Substitutions in a minibinder against a Levilactobacillus HicB-like antitoxin

The target is the HicB-like antitoxin of toxin-antitoxin system domain-containing protein from Levilactobacillus.

Target sequence: MAKTQIVVYPAVFIKDTETNTFTVIFPDIPSAISQADTLGMAMVNAEEVLGLMLYDEETRPVASPLKKIQEDYPRDQVQLVAVDLVKAGKMVSKPLVKKNTTIPADLAREASARGINFSAVLTNALKHELEKA

Starting 72-residue minibinder: SEARLFRELFDAIVKRDPERVEDALESILRRRRGGLSPEGREMAERIEVAAERGDFKEAWKMMRALQESLRQ

A model of the two together, with the target as the first chain:
Amino acid sequence: MAKTQIVVYPAVFIKDTETNTFTVIFPDIPSAISQADTLGMAMVNAEEVLGLMLYDEETRPVASPLKKIQEDYPRDQVQLVAVDLVKAGKMVSKPLVKKNTTIPADLAREASARGINFSAVLTNALKHELEKA
Amino acid sequence: SEARLFRELFDAIVKRDPERVEDALESILRRRRGGLSPEGREMAERIEVAAERGDFKEAWKMMRALQESLRQ
């Protein structure tokens, strides 16, 4: 079982000046289109989507050379994006599940009013309980 | 904005969280000006079904198709 499997593809970061957002495309992987409000988030999202599209593919497109993509998109930011497909696959194999539960109504209302993420709190509490010997 | 409405759906799918996918889709249906066409509602249902069965790659692809349909 491989511990890592790094793949690299050129990505094009297209700034939409009307909305002031970034669209990221991978010319070799058409389904891996993403968007973000900032370049930094666009880089994060691009890696995540690349992994999501490729983690379970037995065969993958050959990556185009960076220089060719730069020539095709001379006015856009073009750069390589890498992802670890083993890590991406592990993210998918740990699915989140719905658990119906009952909590006091006043607690639920107050937590909702404060914007508390119920599933995040529950997950952390369960992790703590599971660490007890 | 419409980008903000879909940002939560984007994050829910990437984080593989079917409850958040359902909530985000409900928010889009409730808060989007003009709502969704019958075709858009069908796409939203398919996103939810895909997420519920753990098929987040399909959920992502259908979300992209829904977004594309709304730009026209």

All structures and binding effects described here are computational predictions, and none was measured experimentally.

With serine 69 changed to glutamate in helix 4, the binder is predicted to match its parent, the starting design. Neither side chain makes steady contact with the target, so the added charge has no evident partner.

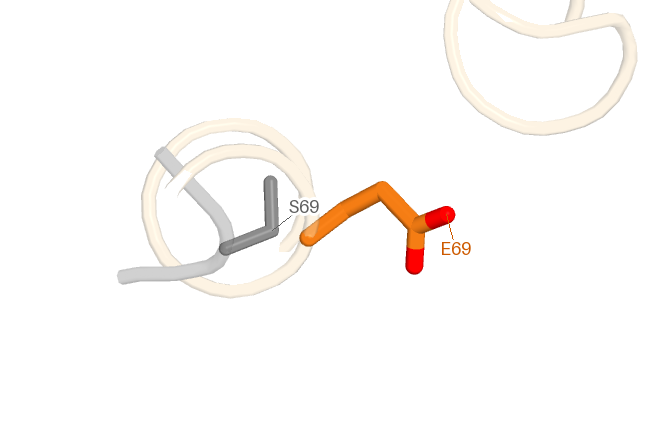
Serine 69 to glutamate, with no target residue near enough to draw; close-ups show old side chains in gray, new ones in orange and target residues in blue. Dashes in these pictures mark polar contacts in a single prediction; only those that persist from model to model count as bonds in the text.

Carrying lysine 15 to arginine in helix 1, the mutant is expected to bind no differently from the parent. Lysine forms a salt bridge with target Glu48, whereas arginine only grazes target Met41 and Glu48, suggesting that the bridge contributes little.

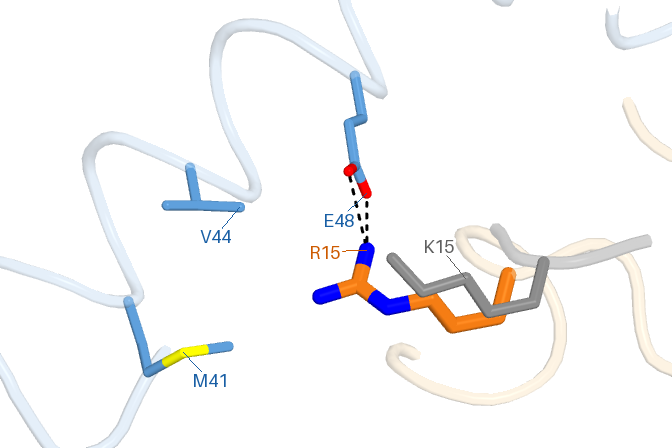
Lysine 15 to arginine, with target Met41, Val44 and Glu48.

The glutamate 19 to lysine mutant, in helix 2, looks neutral in the predictions. Packing against target Lys98 disappears, as do the salt bridges from binder Glu22 and Glu52 to that lysine, all without apparent cost.

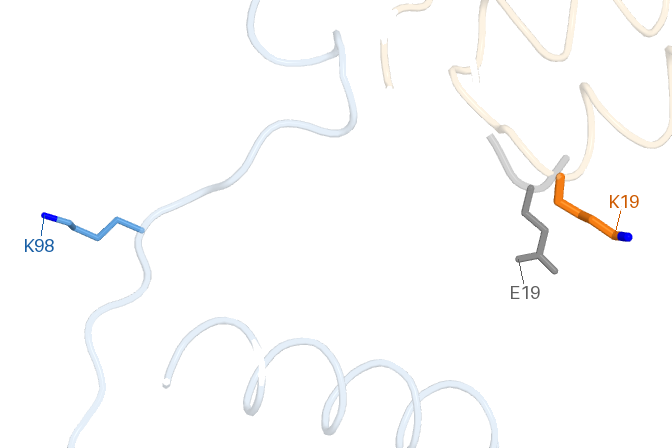
Glutamate 19 to lysine, with target Lys98.

With arginine 16 to valine in a loop and phenylalanine 56 to isoleucine in helix 4, the binder is predicted to underperform the parent. Arg16 originally rests on target Met91 and Val92, and Phe56 brushes target Leu52. The mutant cannot be placed reliably on the target, and neither substitution can be blamed individually.

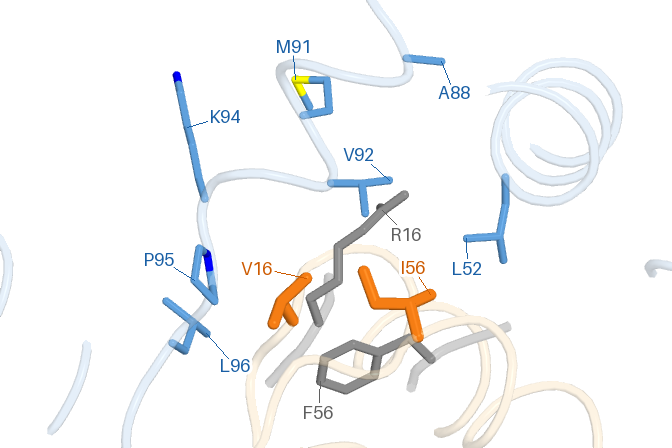
Arginine 16 to valine and phenylalanine 56 to isoleucine, with target residues including Leu52, Met91 and Val92.

Carrying arginine 71 to leucine in helix 4, the binder is expected to bind much like the parent. A marginal contact with target Gln35 is lost, along with the salt bridge from binder Glu52 to target Lys98, and neither seems important.

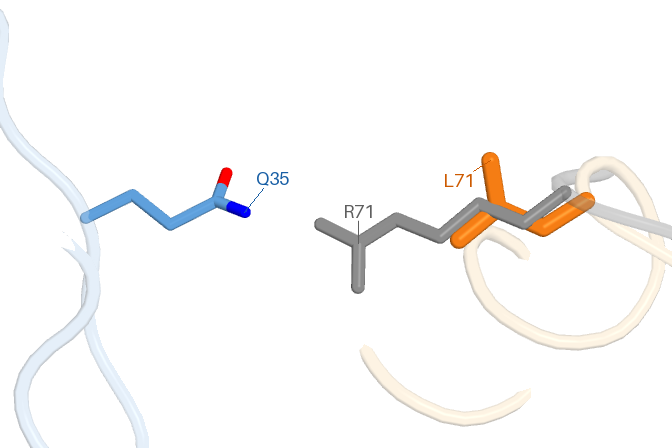
Arginine 71 to leucine, with target Gln35.

The glutamate 22 to leucine mutant, in helix 2, appears unchanged in computed binding. Leucine gives up the salt bridge to target Lys98 and finds no lasting replacement, again suggesting that this pairing is dispensable.

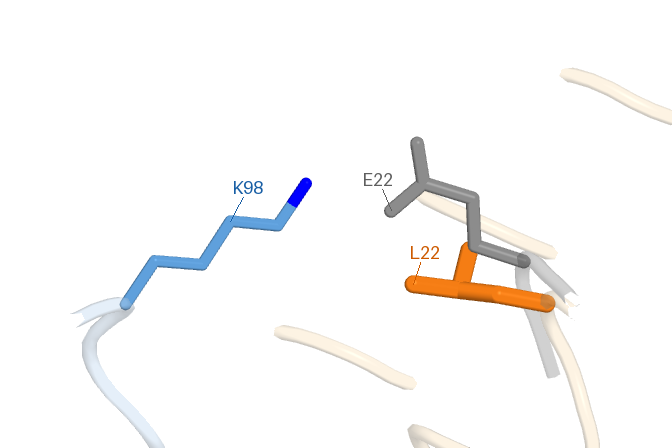
Glutamate 22 to leucine, with target Lys98.

With arginine 64 to valine in helix 4, the binder is predicted to equal the parent. Both side chains lie against target Ile33, so that contact apparently needs no charge. Elsewhere, binder Lys15 loses its bridge to target Glu48, and binder Pro18 its packing against target Leu96.

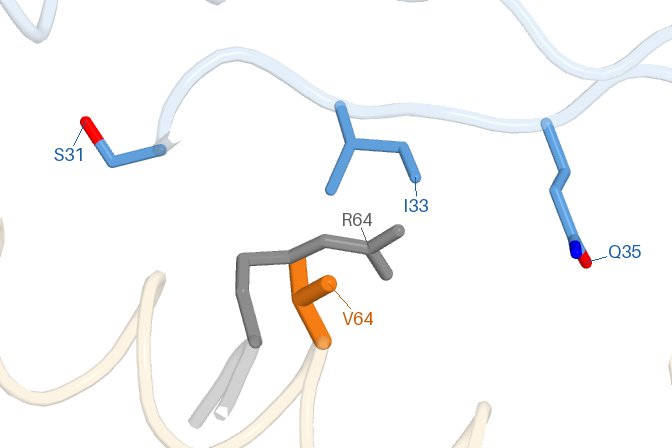
Arginine 64 to valine, with target Ser31, Ile33 and Gln35.

Carrying phenylalanine 10 to tyrosine in helix 1 and aspartate 17 to tyrosine in the following loop, the mutant has about the parent's predicted affinity. In the parent, Phe10 contacts target Asn45 and Val49, and Asp17 contacts target Leu96. The mutant's placement is uncertain, so its contacts cannot explain the result.

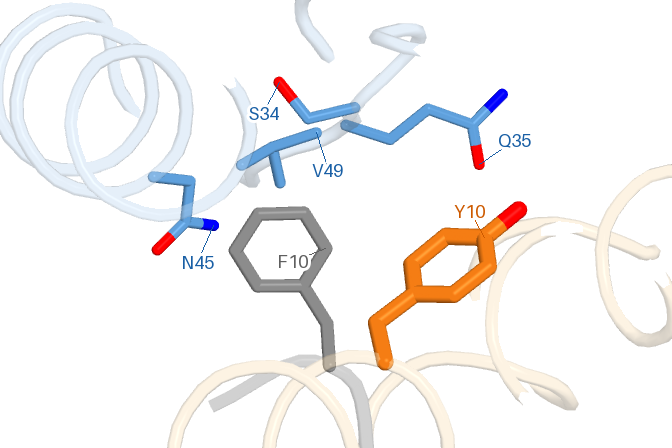
Phenylalanine 10 to tyrosine, with target Ser34, Gln35, Asn45 and Val49.

The phenylalanine 10 to arginine mutant looks equivalent to the parent when modelled. Aromatic packing against target Asn45 and Val49 gives way to glancing contacts with target Gln35 and Asn45, implying that the ring is not essential in this parent.

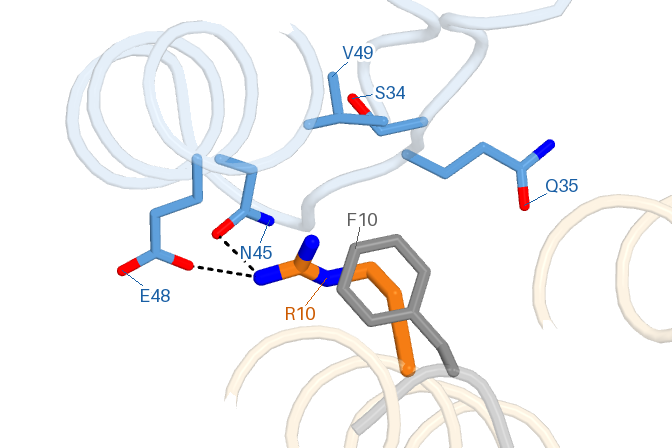
Phenylalanine 10 to arginine, with target Ser34, Gln35, Asn45, Glu48 and Val49.

With arginine 71 to methionine in place, the binder is predicted to match the parent, which is still the starting design. Like leucine, methionine loses the faint contact with target Gln35, consistent with a peripheral position.

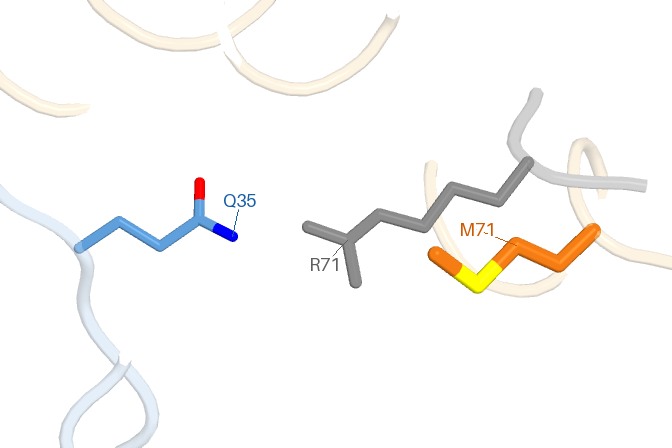
Arginine 71 to methionine, with target Gln35.

Carrying valine 14 to leucine in helix 1, the mutant is expected to bind more strongly than the parent. Valine lies against target Glu48, whereas leucine reaches target Asn45 and Val49, plausibly giving the longer side chain a better nonpolar fit. Binder Lys61 also gains packing against target Met53, and binder Gln67 a hydrogen bond to target Gln35. This mutant becomes the parent.

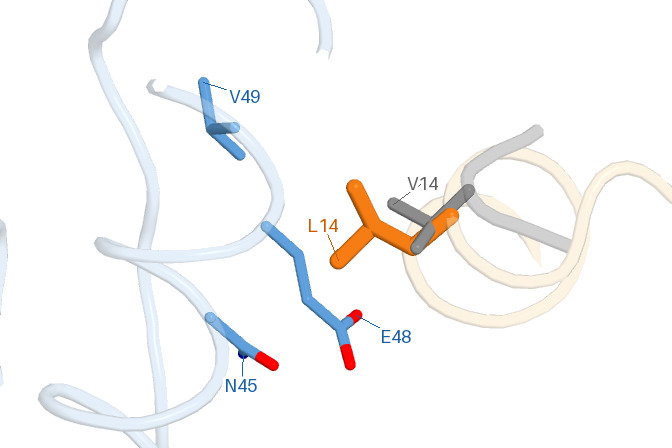
Valine 14 to leucine, with target Asn45, Glu48 and Val49.

The mutant combining lysine 15 to asparagine with glycine 54 to tyrosine, in a loop, looks neutral in the predictions. Lys15 now only skims target Glu48, and Gly54 and both replacements lack stable target contacts. Binder Lys57 gains contact with target Tyr55, while binder Gln67 loses its bond to target Gln35. Neither substitution is retained.

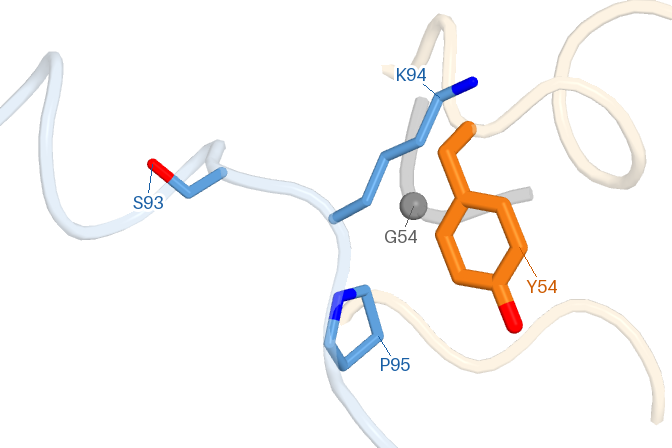
Glycine 54 to tyrosine, with target Ser93, Lys94 and Pro95.

With leucine 14 to histidine in place, the binder is predicted to underperform the parent. Histidine contacts target Asn45 and Glu48 but loses target Val49. Of the three residues tried here, only leucine packs against that valine, which supports a role for the hydrophobic contact. Leucine stays.

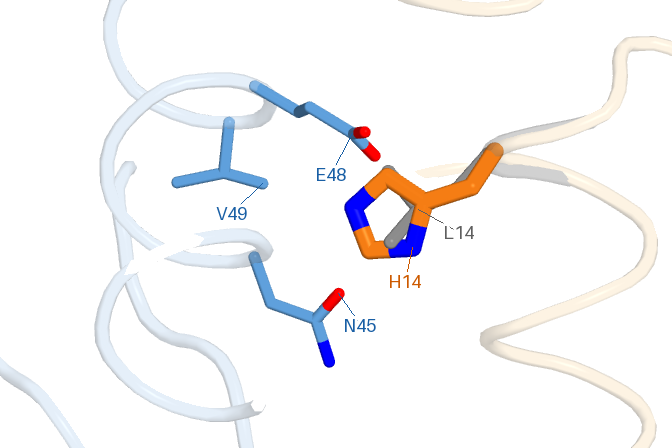
Leucine 14 to histidine, with the old binder overlaid on the new pose beside target Asn45, Glu48 and Val49.

Carrying tryptophan 60 to histidine in helix 4, the mutant is expected to bind more tightly than the parent. Tryptophan hydrogen-bonds to the backbone of target Ile33 and contacts target Ser34, Val49, Leu52 and Met53. Histidine still meets target Val49 and Met53 and bonds to the target backbone at both Ser31 and Ile33, so its smaller ring, with two nitrogens, may better suit this partly polar site. Binder Phe10 gains packing against target Ser34 and Asn45, although the bond from binder Gln67 to target Gln35 is lost. The substitution is carried forward.

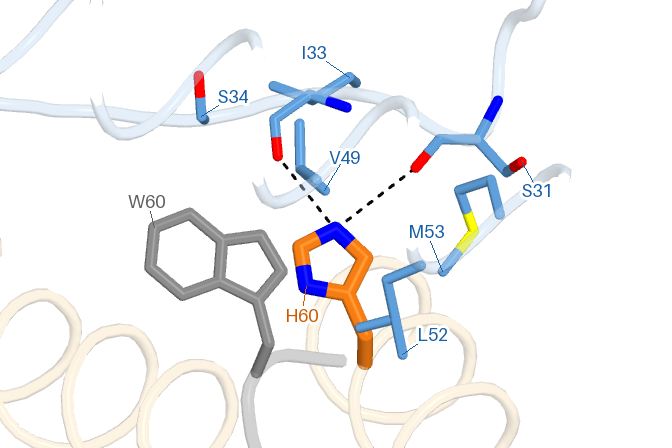
Tryptophan 60 to histidine, with target Ser31, Ile33, Ser34, Val49, Leu52 and Met53.

The isoleucine 13 to methionine mutant, in helix 1, looks like a step backward in predicted binding. Neither residue steadily touches the target, so the contacts do not explain the loss. Isoleucine is retained.

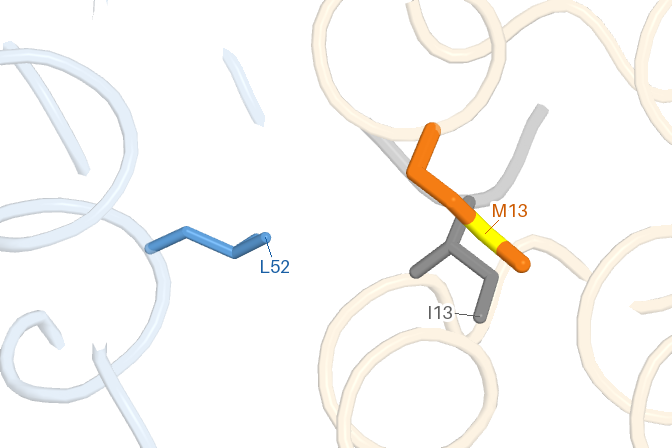
Isoleucine 13 to methionine, with target Leu52.

With arginine 7 to valine in helix 1, the binder is predicted to outperform the parent. Arginine lies against target Asp37 and forms a salt bridge with it, whereas valine sits on the target strand residues Thr21, Gln35 and Ala36. A compact side chain may let the helix settle against these strands. Binder Ala3, Pro18 and Arg64 gain contacts with target Thr19, Val97 and Ser31, respectively, while binder Phe10 and Lys61 lose theirs with target Asn45 and Met53. This mutant becomes the parent.

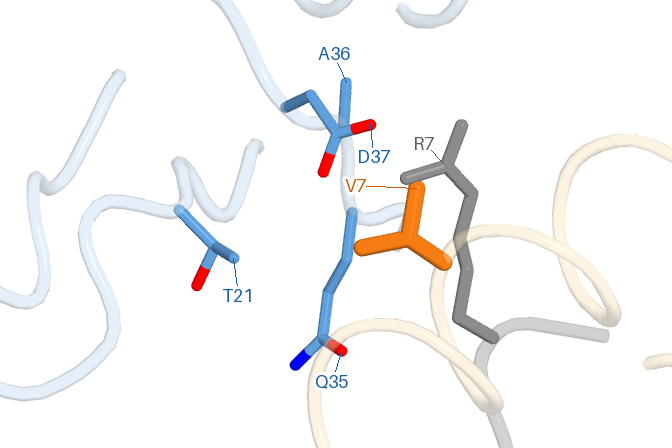
Arginine 7 to valine, with target Thr21, Gln35, Ala36 and Asp37.

Carrying glutamate 52 to tyrosine in helix 3 and phenylalanine 56 to leucine, the mutant is expected to bind far more weakly than the parent. Position 52 loses a slight contact with target Lys98. Leu56 presses against target Leu52, where phenylalanine lightly touches target Leu52, Pro95 and Leu96. Although binder Phe10 and Arg16 gain packing, binder residues 16 to 18 lose contacts with target Leu96 and Val97, including a backbone hydrogen bond. That loosening may contribute, but the two substitutions cannot be separated, and both are discarded.

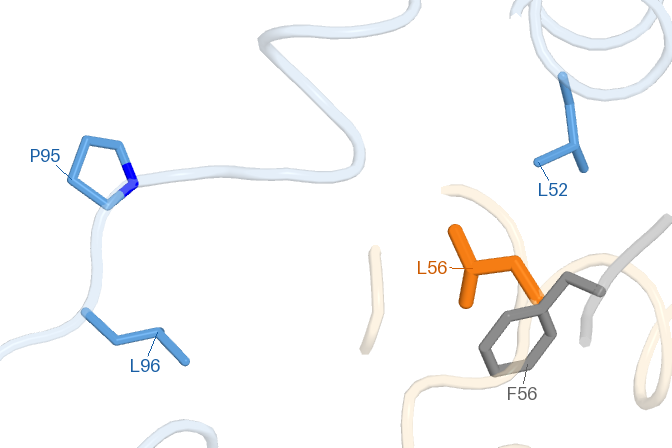
Phenylalanine 56 to leucine, with target Leu52, Pro95 and Leu96.

The mutant combining glutamate 42 to glutamine in helix 3 with arginine 64 to leucine looks like an improvement in predicted binding. Position 42 has no stable target contact before or after. Leu64 gives up arginine's hydrogen bond to the backbone of target Pro30 but stays against target Ser31 and Ile33. Binder His60 recovers its bond to the backbone of target Ser31, while binder Arg16 loses its backbone bond to target Leu96 and binder Pro18 leaves target Val97. Leucine may cover target Ile33 better than the shorter valine, which is neutral in an earlier parent, but no mutant isolates its effect. Both substitutions are carried forward.

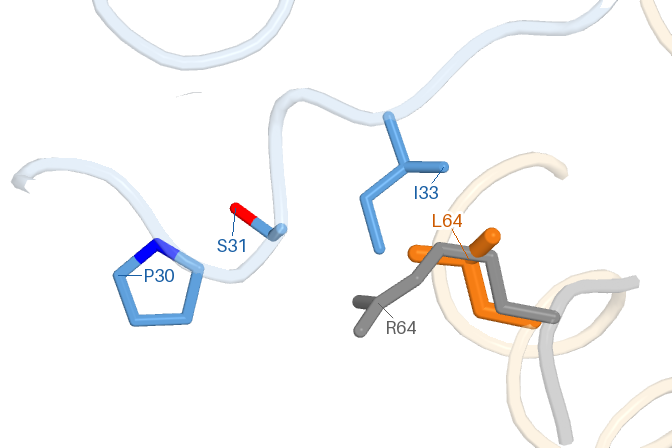
Arginine 64 to leucine, with target Pro30, Ser31 and Ile33.

With arginine 32 to glutamine in a loop, the binder is predicted to match the parent. Neither residue engages the target consistently, and the parent is kept.

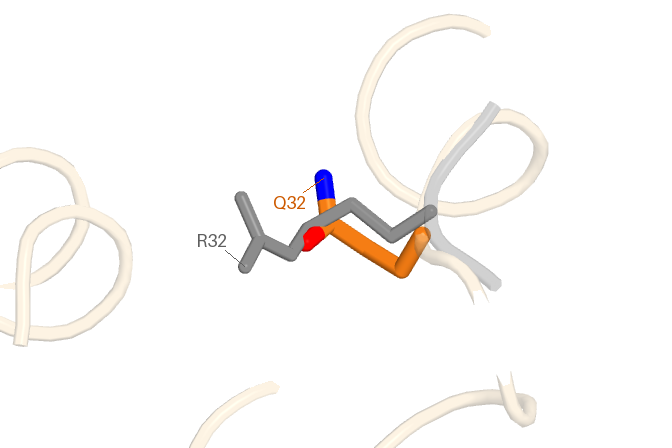
Arginine 32 to glutamine, with no target residue near enough to draw.

The best design overall combines arginine 7 to valine, valine 14 to leucine, glutamate 42 to glutamine, tryptophan 60 to histidine and arginine 64 to leucine. It is predicted to bind far better than the starting design, and its interface is modelled with confidence.

Final sequence: SEARLFVELFDAILKRDPERVEDALESILRRRRGGLSPEGRQMAERIEVAAERGDFKEAHKMMLALQESLRQ

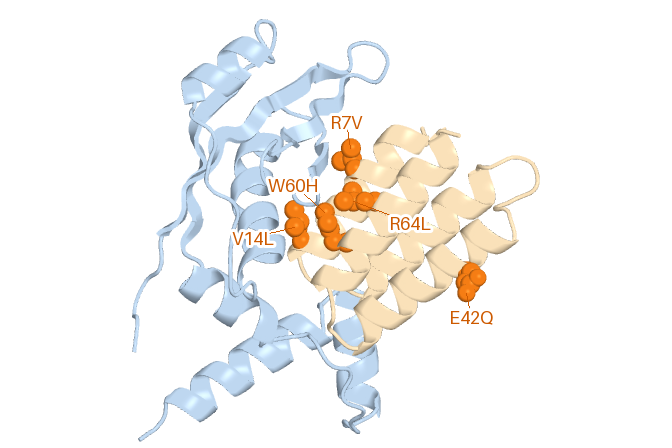
The final complex, with the target in pale blue, the binder in pale orange and side chains that differ from the start as orange spheres.

The predictions favor an interface carried by binder helices 1 and 4. In helix 1, they favor a compact nonpolar residue at position 7 against target Thr21, Gln35 and Ala36, and leucine at position 14, reaching target Val49. In helix 4, they favor histidine at position 60, which bonds to the target backbone while lying against target Val49, Leu52 and Met53. Leucine at position 64, over target Ile33, is also favored, although only tested alongside binder Gln42.

Around this core, binder Phe10 rests on target Ser34 and Gln35, and binder Arg16 and Gln67 hydrogen-bond to target Met91 and Gln35, respectively. Salt bridges link binder Arg4 to target Asp37 and binder Lys57 to target Asp56 and Glu57, but their value is untested, and those to target Glu48 and Lys98 appear dispensable. The predictions argue against histidine at binder position 14, methionine at 13, and the paired substitutions that replace binder Phe56 with an aliphatic residue while altering Arg16 or Glu52.